The target is a helix-turn-helix protein from Hyphomicrobiales: MTGRDFSLLAAQIRAARGLLGWSQDYLAKGCKMHRSTLADLEGGKREPHEATLSVLMNELAAAGIQFTETGVQFRKWPPKTYVPSGVKSKK

The starting binder is a 117-residue nanobody: EVQLVESGGGLVQPGGSLTLSCAASGFTFSFYAMAWYRQAPGKKRELVAMILLGGYTSYMDSVKGRFTISRDNAKNSVYLQMNSLRAEDTAVYYCAAIDYSERRTSWGQGTLVTVSS

This is the structural model for those sequences.
Amino acid sequence: MTGRDFSLLAAQIRAARGLLGWSQDYLAKGCKMHRSTLADLEGGKREPHEATLSVLMNELAAAGIQFTETGVQFRKWPPKTYVPSGVKSKK
Amino acid sequence: EVQLVESGGGLVQPGGSLTLSCAASGFTFSFYAMAWYRQAPGKKRELVAMILLGGYTSYMDSVKGRFTISRDNAKNSVYLQMNSLRAEDTAVYYCAAIDYSERRTSWGQGTLVTVSS
């Protein structure tokens, strides 16, 4: 094998979005990253830079997601409503 | 109360190896991301390596291939294996426990690594 296997991390991020009901666009905007960066990570094509990973972890945790050894879960049900840092609500 | 105690720092020649250890207590170790940071005199503290709960590791570019972070959840310990050390690696190294949900990082007191002839 010539590359690192990060398929678990990718699956955990996809699952976290599923729990929150968030699209790739929404999470990417919330983390102030290009959607293609998130898509490449989730598709197993490119490992995230550490800064990208830190932002993702922070935003998902703020939304109530806890990473476990092999998965993700809500830290507390029901989660508090959270709008990611890079997203603004319109009236 | 989170407590982190680093050990294993010292003086080593360029090209040498050193293993840092961090003993953790006062929290459920298996629920935290763990990391090593370092700070050289006059510089900002920088992330060296990070290990997530599931074992995914991430490194700063300048240490990739030379340093290896690992964790032993049964011993509540985090390690940093440092190989091919260079003068630029001279710094105080800090163990960190990252609570993403509280946006909080807990720090140890640090252990000095000096790479010098």

The nanobody's CDR2 lies across a patch formed by target Phe6, Leu9, Pro48 and Leu53, and reaches target Arg4, Glu47, Thr68 and Glu69. CDR3 meets target Met57 and Asn58 on a helix and target Arg75 in a loop, while framework Leu47 rests against target Glu50. Numbering is sequential along each chain, with no antibody scheme, and residues belong to the binder unless marked as the target's. All structures and binding effects here are computed and would need confirming by experiment.

The first step is Tyr56Ile in CDR2, where the tyrosine lies against target Phe6, Leu9, Pro48 and Leu53 and hydrogen-bonds to target Glu47. The variant's affinity is estimated to be lower than that of the parent sequence, meaning the best design so far. It cannot be placed reliably on the target, perhaps because a short, branched side chain covers this patch less well than a ring.

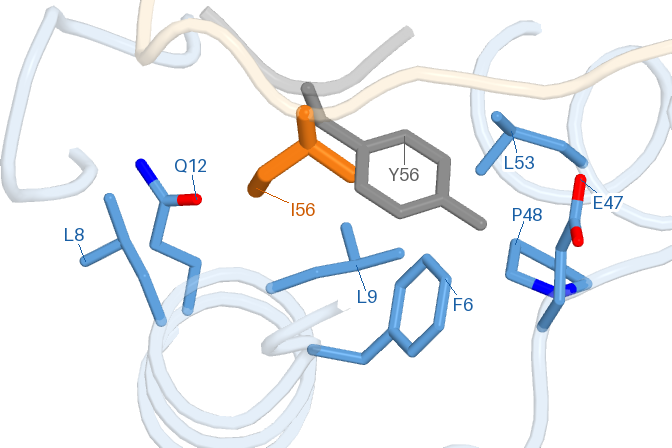
Tyr56Ile, with the old side chain gray, the new one orange and target residues blue, including Phe6, Leu9, Glu47 and Leu53. In every panel, a dashed line is a polar contact in that particular model; only those that persist from model to model count as bonds in the text.

Thr57Ser alters a CDR2 residue that hydrogen-bonds to target Arg4 through both backbone and side chain. The predicted verdict for binding is essentially no change, so threonine stays. Serine preserves those bonds, suggesting that the threonine methyl contributes little.

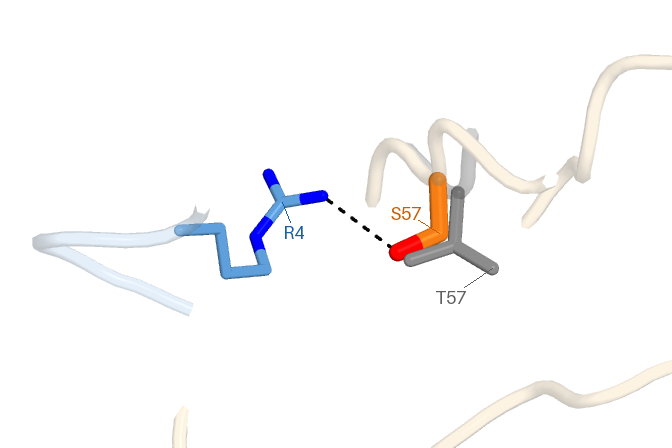
Thr57Ser beside target Arg4.

Met50Phe replaces a CDR2 methionine that touches target Leu53. Computed affinity stands about level with that of the parent sequence, which is retained. The ring also reaches target Glu50, and contacts shift elsewhere, but with no evident net benefit.

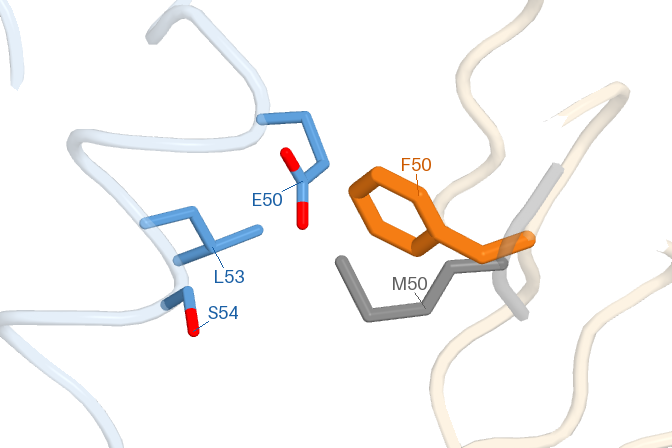
Met50Phe with target Glu50, Leu53 and Ser54.

Tyr56Phe removes the hydroxyl from the CDR2 tyrosine that bonds to target Glu47. This variant's affinity is estimated to be close to that of the parent sequence, and it is not adopted. The hydrogen bond goes while the ring keeps its packing partners, so the aromatic surface probably matters more than the hydroxyl.

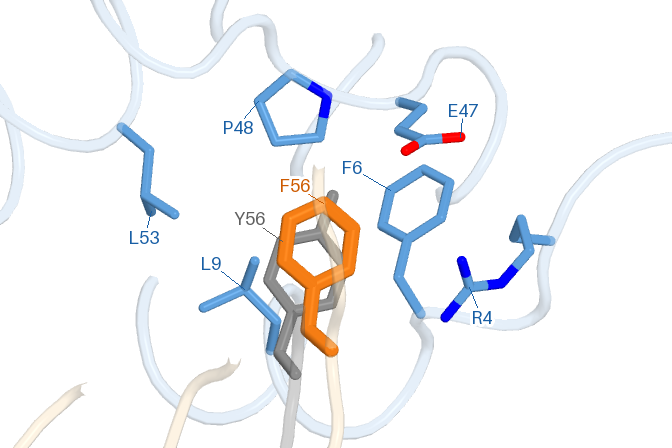
Tyr56Phe among target Phe6, Leu9, Glu47, Pro48 and Leu53.

In CDR3, Ser101Arg lengthens a residue that rests against target Arg75. The predicted verdict is improved binding, and the substitution is carried forward. Arg101 also lies against target Arg75, despite their like charges. Elsewhere Phe31 now meets target Gln66 and Arg103 meets target Asn58, so added packing may outweigh the repulsion.

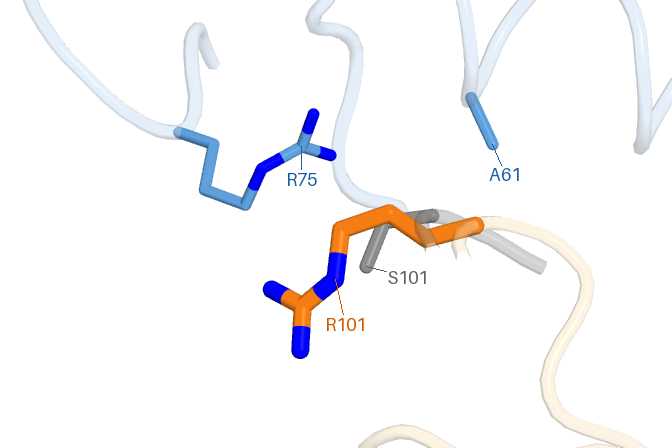
Ser101Arg with target Ala61 and Arg75.

Tyr100Trp enlarges the CDR3 ring that sits on the target helix at Ser54, Met57 and Asn58. Modelled affinity falls below that of the parent sequence. Tryptophan still touches target Met57 and Asn58 but loses target Ser54, and Arg103 leaves target Asn58, although Phe31 gains target Arg75. The bulkier ring seems to fit the helix less well.

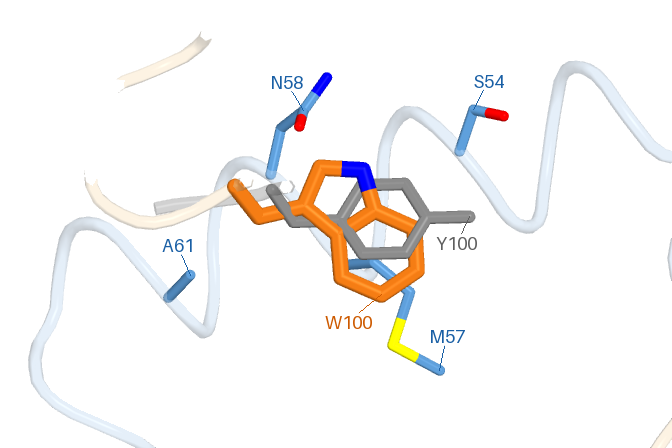
Tyr100Trp against target Ser54, Met57, Asn58 and Ala61.

Arg103Leu replaces a CDR3 arginine that contacts target Asn58 and forms a salt bridge with target Glu59. The variant's affinity is estimated to be far lower than that of the parent sequence. No dependable binding arrangement emerges. Leucine has neither the reach nor the charge to pair with the glutamate, which is the likely cause.

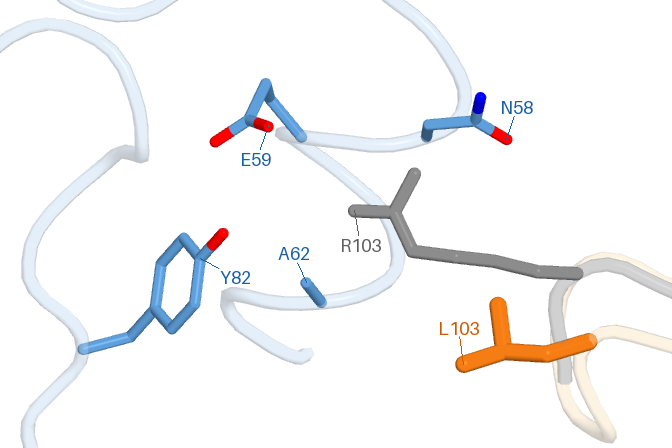
Arg103Leu laid onto the earlier design's pose, near target Asn58, Glu59, Ala62 and Tyr82.

Tyr56Trp returns to the CDR2 ring, which in the current model touches target Phe6, Leu9, Glu47, Pro48 and Leu53 without a hydrogen bond. The prediction for binding is a large improvement, and this becomes the parent sequence. Tryptophan keeps those neighbours and hydrogen-bonds to target Glu47. Tyr32 also settles against target Met57 and Phe67, while Phe31 leaves target Gln66 and Thr57 loses its backbone bond to target Arg4. The broader indole probably fills this largely hydrophobic patch more completely, with an NH to offer the acidic edge.

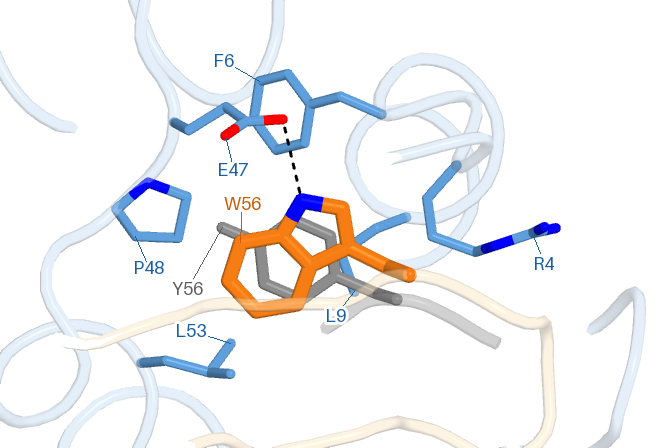
Tyr56Trp among target Phe6, Leu9, Glu47, Pro48 and Leu53.

Trp56Asn puts a small amide in place of the indole that covers this patch and bonds to target Glu47. Predicted affinity stands far below that of the parent sequence. The variant has no well-defined position on the target, as might be expected if hydrogen-bonding ability cannot replace nonpolar surface.

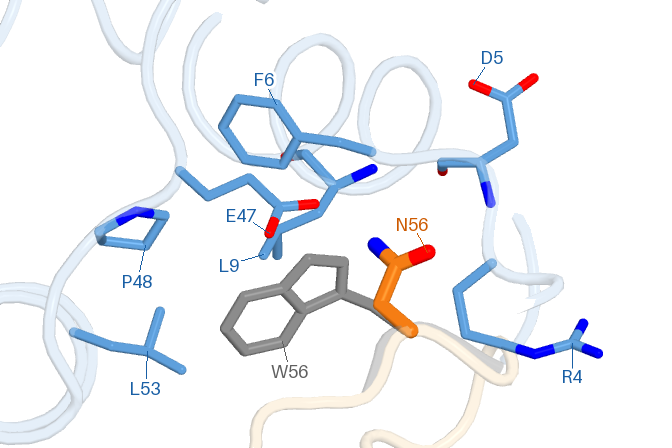
Trp56Asn superimposed on the earlier design's pose, with target Phe6, Leu9, Glu47 and Leu53.

In CDR1, Tyr32Thr replaces the ring lying against target Met57 and Phe67. Affinity is estimated to be far lower than that of the parent sequence. The complex is too uncertain to read contacts from, but threonine may be too short to reach those hydrophobic residues, or may support the loop differently.

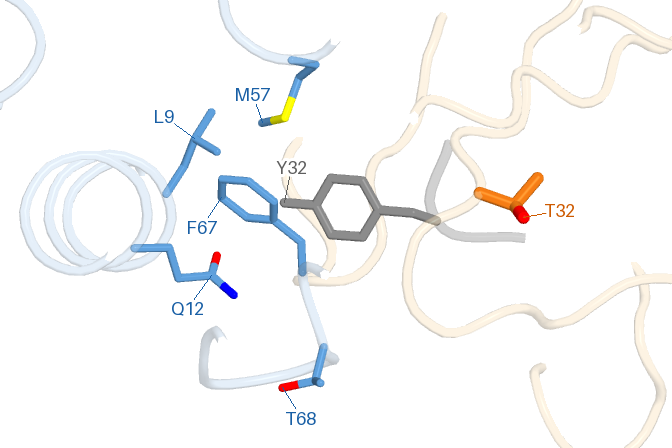
Tyr32Thr laid onto the earlier design's pose, near target Leu9, Met57 and Phe67.

Trp56Gln brings a longer amide to the position where tryptophan spans target Phe6, Leu9, Glu47, Pro48 and Leu53. The computed verdict is severely impaired binding. As with asparagine, the model settles on no trustworthy complex. One more methylene is apparently no substitute for a broad, flat ring.

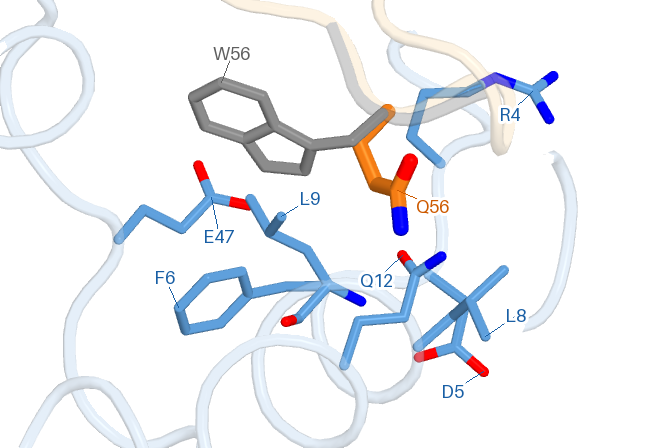
Trp56Gln overlaid on the earlier design's pose, with target Phe6, Leu8, Leu9 and Glu47.

Gly55Glu adds a charged side chain at a CDR2 position with no persistent target contact. Modelled affinity stands far below that of the parent sequence. No reliable complex results, and the contacts do not explain why. Glycine may permit a backbone shape needed to present the adjacent Trp56.

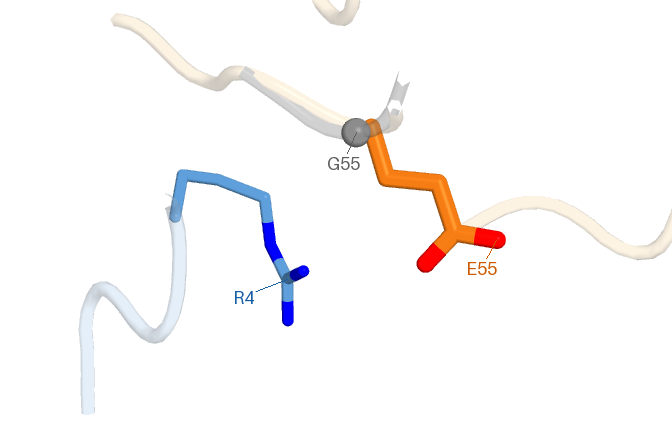
Gly55Glu superimposed on the earlier design's pose, beside target Arg4.

Tyr100Phe takes the hydroxyl off the CDR3 ring that meets target Ser54, Met57 and Asn58. Affinity is estimated to be far lower than that of the parent sequence, and the binder's placement becomes uncertain. Tyr100 shows no hydrogen bond to the target, so its contacts do not account for so large an effect. A polar group on the ring may matter, which would fit the milder loss with tryptophan, though that was tried in an earlier background.

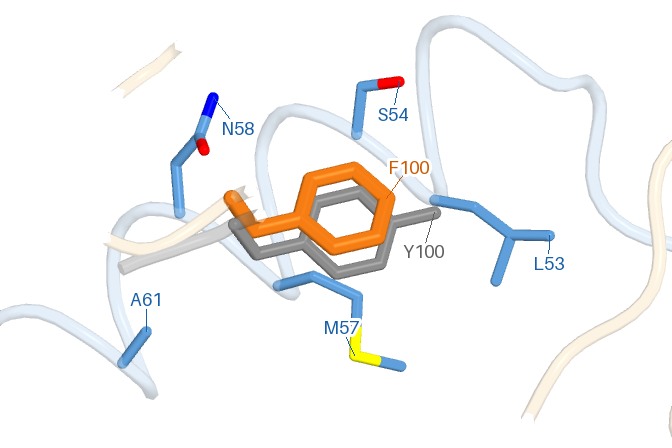
Tyr100Phe with target Ser54, Met57 and Asn58.

Leu53Pro changes the CDR2 leucine that rests on target Thr68 and Glu69. The predicted verdict is improved binding, and the variant becomes the parent sequence. Proline touches only target Thr68, but the surrounding contacts rearrange. Phe31 now lies against target Gln66 and Thr68 and makes a backbone hydrogen bond with that glutamine, while Tyr32 leaves target Met57 and Phe67, and Trp56 leaves target Phe6. Proline restricts the backbone, so the gain may come from a stiffer CDR2 and from the way CDR1 now sits along the target strand.

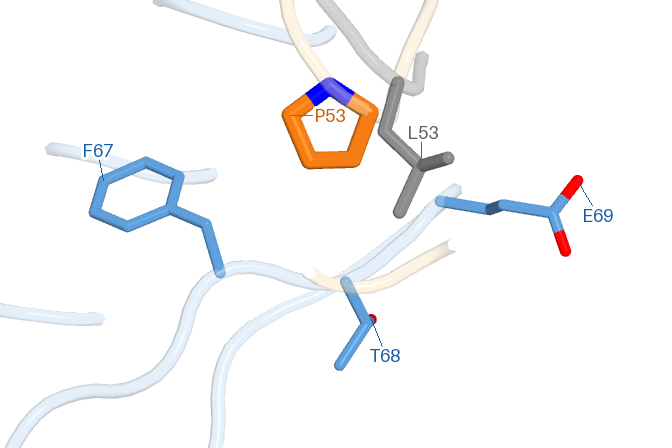
Leu53Pro beside target Phe67, Thr68 and Glu69.

Thr57Trp puts a large ring where threonine, in the current parent sequence, again bonds to target Arg4 through backbone and side chain. Computed affinity stands about level with that of the parent sequence, so threonine remains. Tryptophan keeps the backbone bond and exchanges the side-chain bond for packing against the arginine. Taken with the serine result, this suggests a tolerant position where the backbone contact is the common thread.

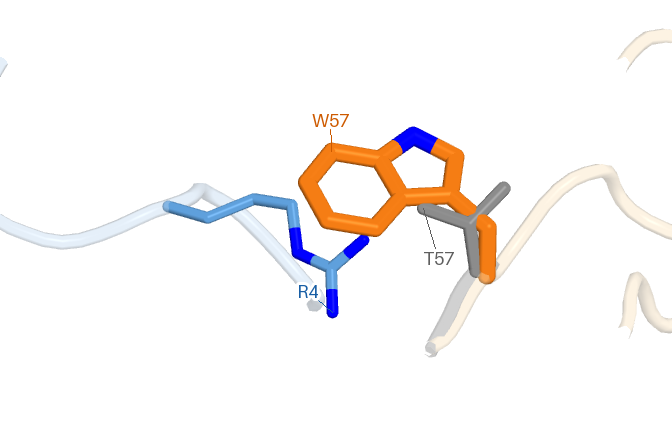
Thr57Trp beside target Arg4.

Ser58Val replaces a CDR2 serine that only grazes target Glu50. The variant's affinity is estimated to be lower than that of the parent sequence. Valine makes fuller contact with the glutamate, but Trp56 gives up target Leu53 and its bond to target Glu47 while gaining target Arg4 and Phe6. Framework Asn73 also loses a hydrogen bond to target Glu69. A branched, nonpolar group against an acidic residue may nudge the binder into a less favorable position.

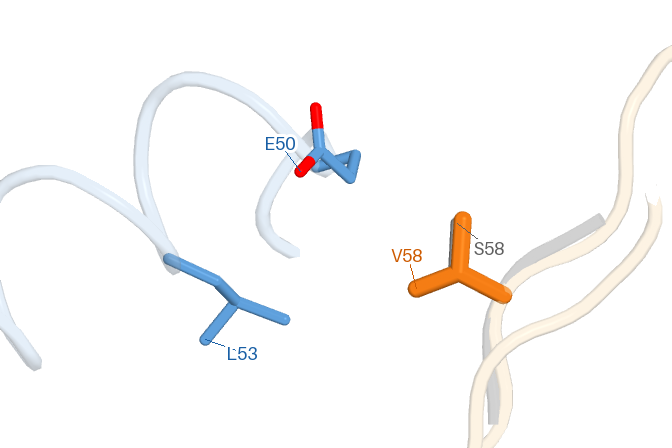
Ser58Val with target Glu50 and Leu53.

In CDR1, Ser30Asn alters a residue in only glancing contact with target Glu69. The predicted verdict for binding is little or no change, and the parent sequence is kept. Asparagine merely brushes target Phe67 and Thr68, as might be expected at the rim of an interface. The hydrogen bonds from Phe31 to target Gln66 and from Asn73 to target Glu69 both disappear, which suggests that neither is decisive.

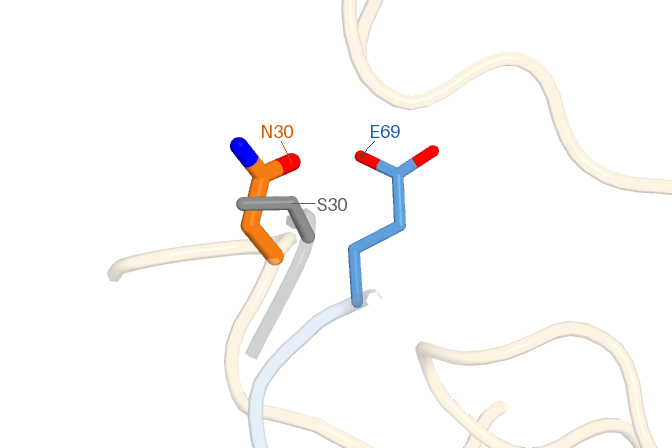
Ser30Asn near target Glu69.

Gly54Pro replaces a CDR2 glycine lying just within reach of target Leu8, Thr68 and Glu69. Predicted affinity stands far below that of the parent sequence. The new proline meets target Leu8 and Gln12, and Pro53 gains target Phe67, so lost contacts are not the explanation. A second consecutive proline may force an unfavorable backbone shape where glycine turns freely.

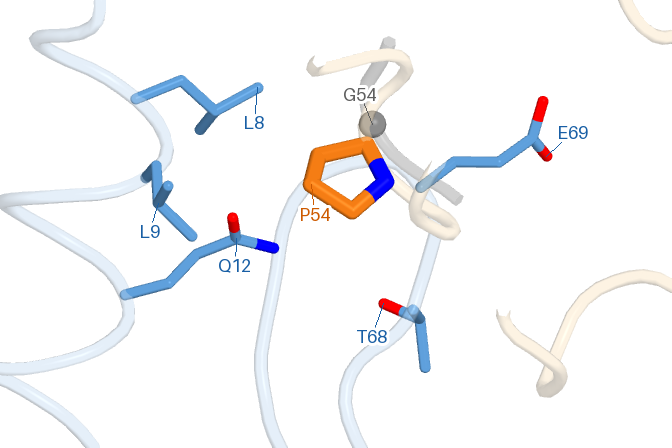
Gly54Pro among target Leu8, Leu9, Gln12, Thr68 and Glu69.

The best design overall carries Leu53Pro, Tyr56Trp and Ser101Arg, has a confidently modelled interface, and is predicted to bind far better than the starting nanobody: EVQLVESGGGLVQPGGSLTLSCAASGFTFSFYAMAWYRQAPGKKRELVAMILPGGWTSYMDSVKGRFTISRDNAKNSVYLQMNSLRAEDTAVYYCAAIDYRERRTSWGQGTLVTVSS

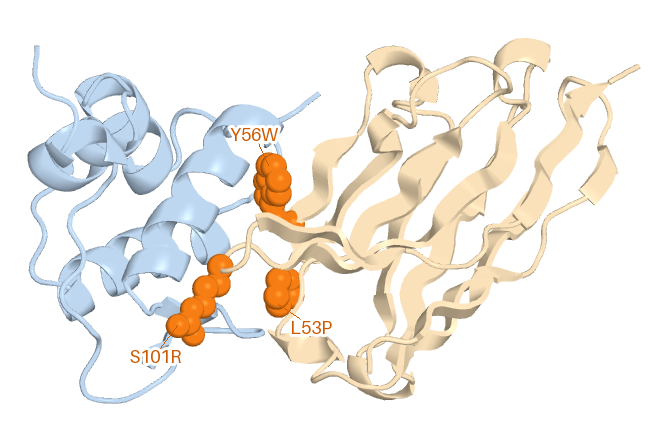
The whole final complex, with the target pale blue, the binder pale orange and the side chains that differ from the start as orange spheres.

The predictions favor, above all, a large aromatic side chain at binder position 56, covering target Leu9, Pro48 and Leu53. Tryptophan does best and also bonds to target Glu47, while tyrosine and phenylalanine come next and are about equal. Around it they favor proline at 53, glycines at 54 and 55, and serine over valine at 58. Position 57 accepts small or large side chains beside target Arg4, and positions 30 and 50 each tolerate the one substitution tried.

Along the target helix, the models favor tyrosine at binder position 100 against target Ser54, Met57 and Asn58, and a long, positive side chain at 103 to pair with target Glu59. Arginine is preferred to serine at 101, even next to target Arg75. In CDR1, Phe31 lies against target Gln66 and Thr68, and Tyr32 appears worth keeping, although its direct contacts do not persist in the final model.

The substitutions to avoid, on these predictions, are amides or isoleucine at 56, threonine at 32, phenylalanine or tryptophan at 100, leucine in place of the salt-bridging arginine at 103, and proline at 54 or glutamate at 55, where the glycines seem to matter more for the shape of the loop than for anything they touch.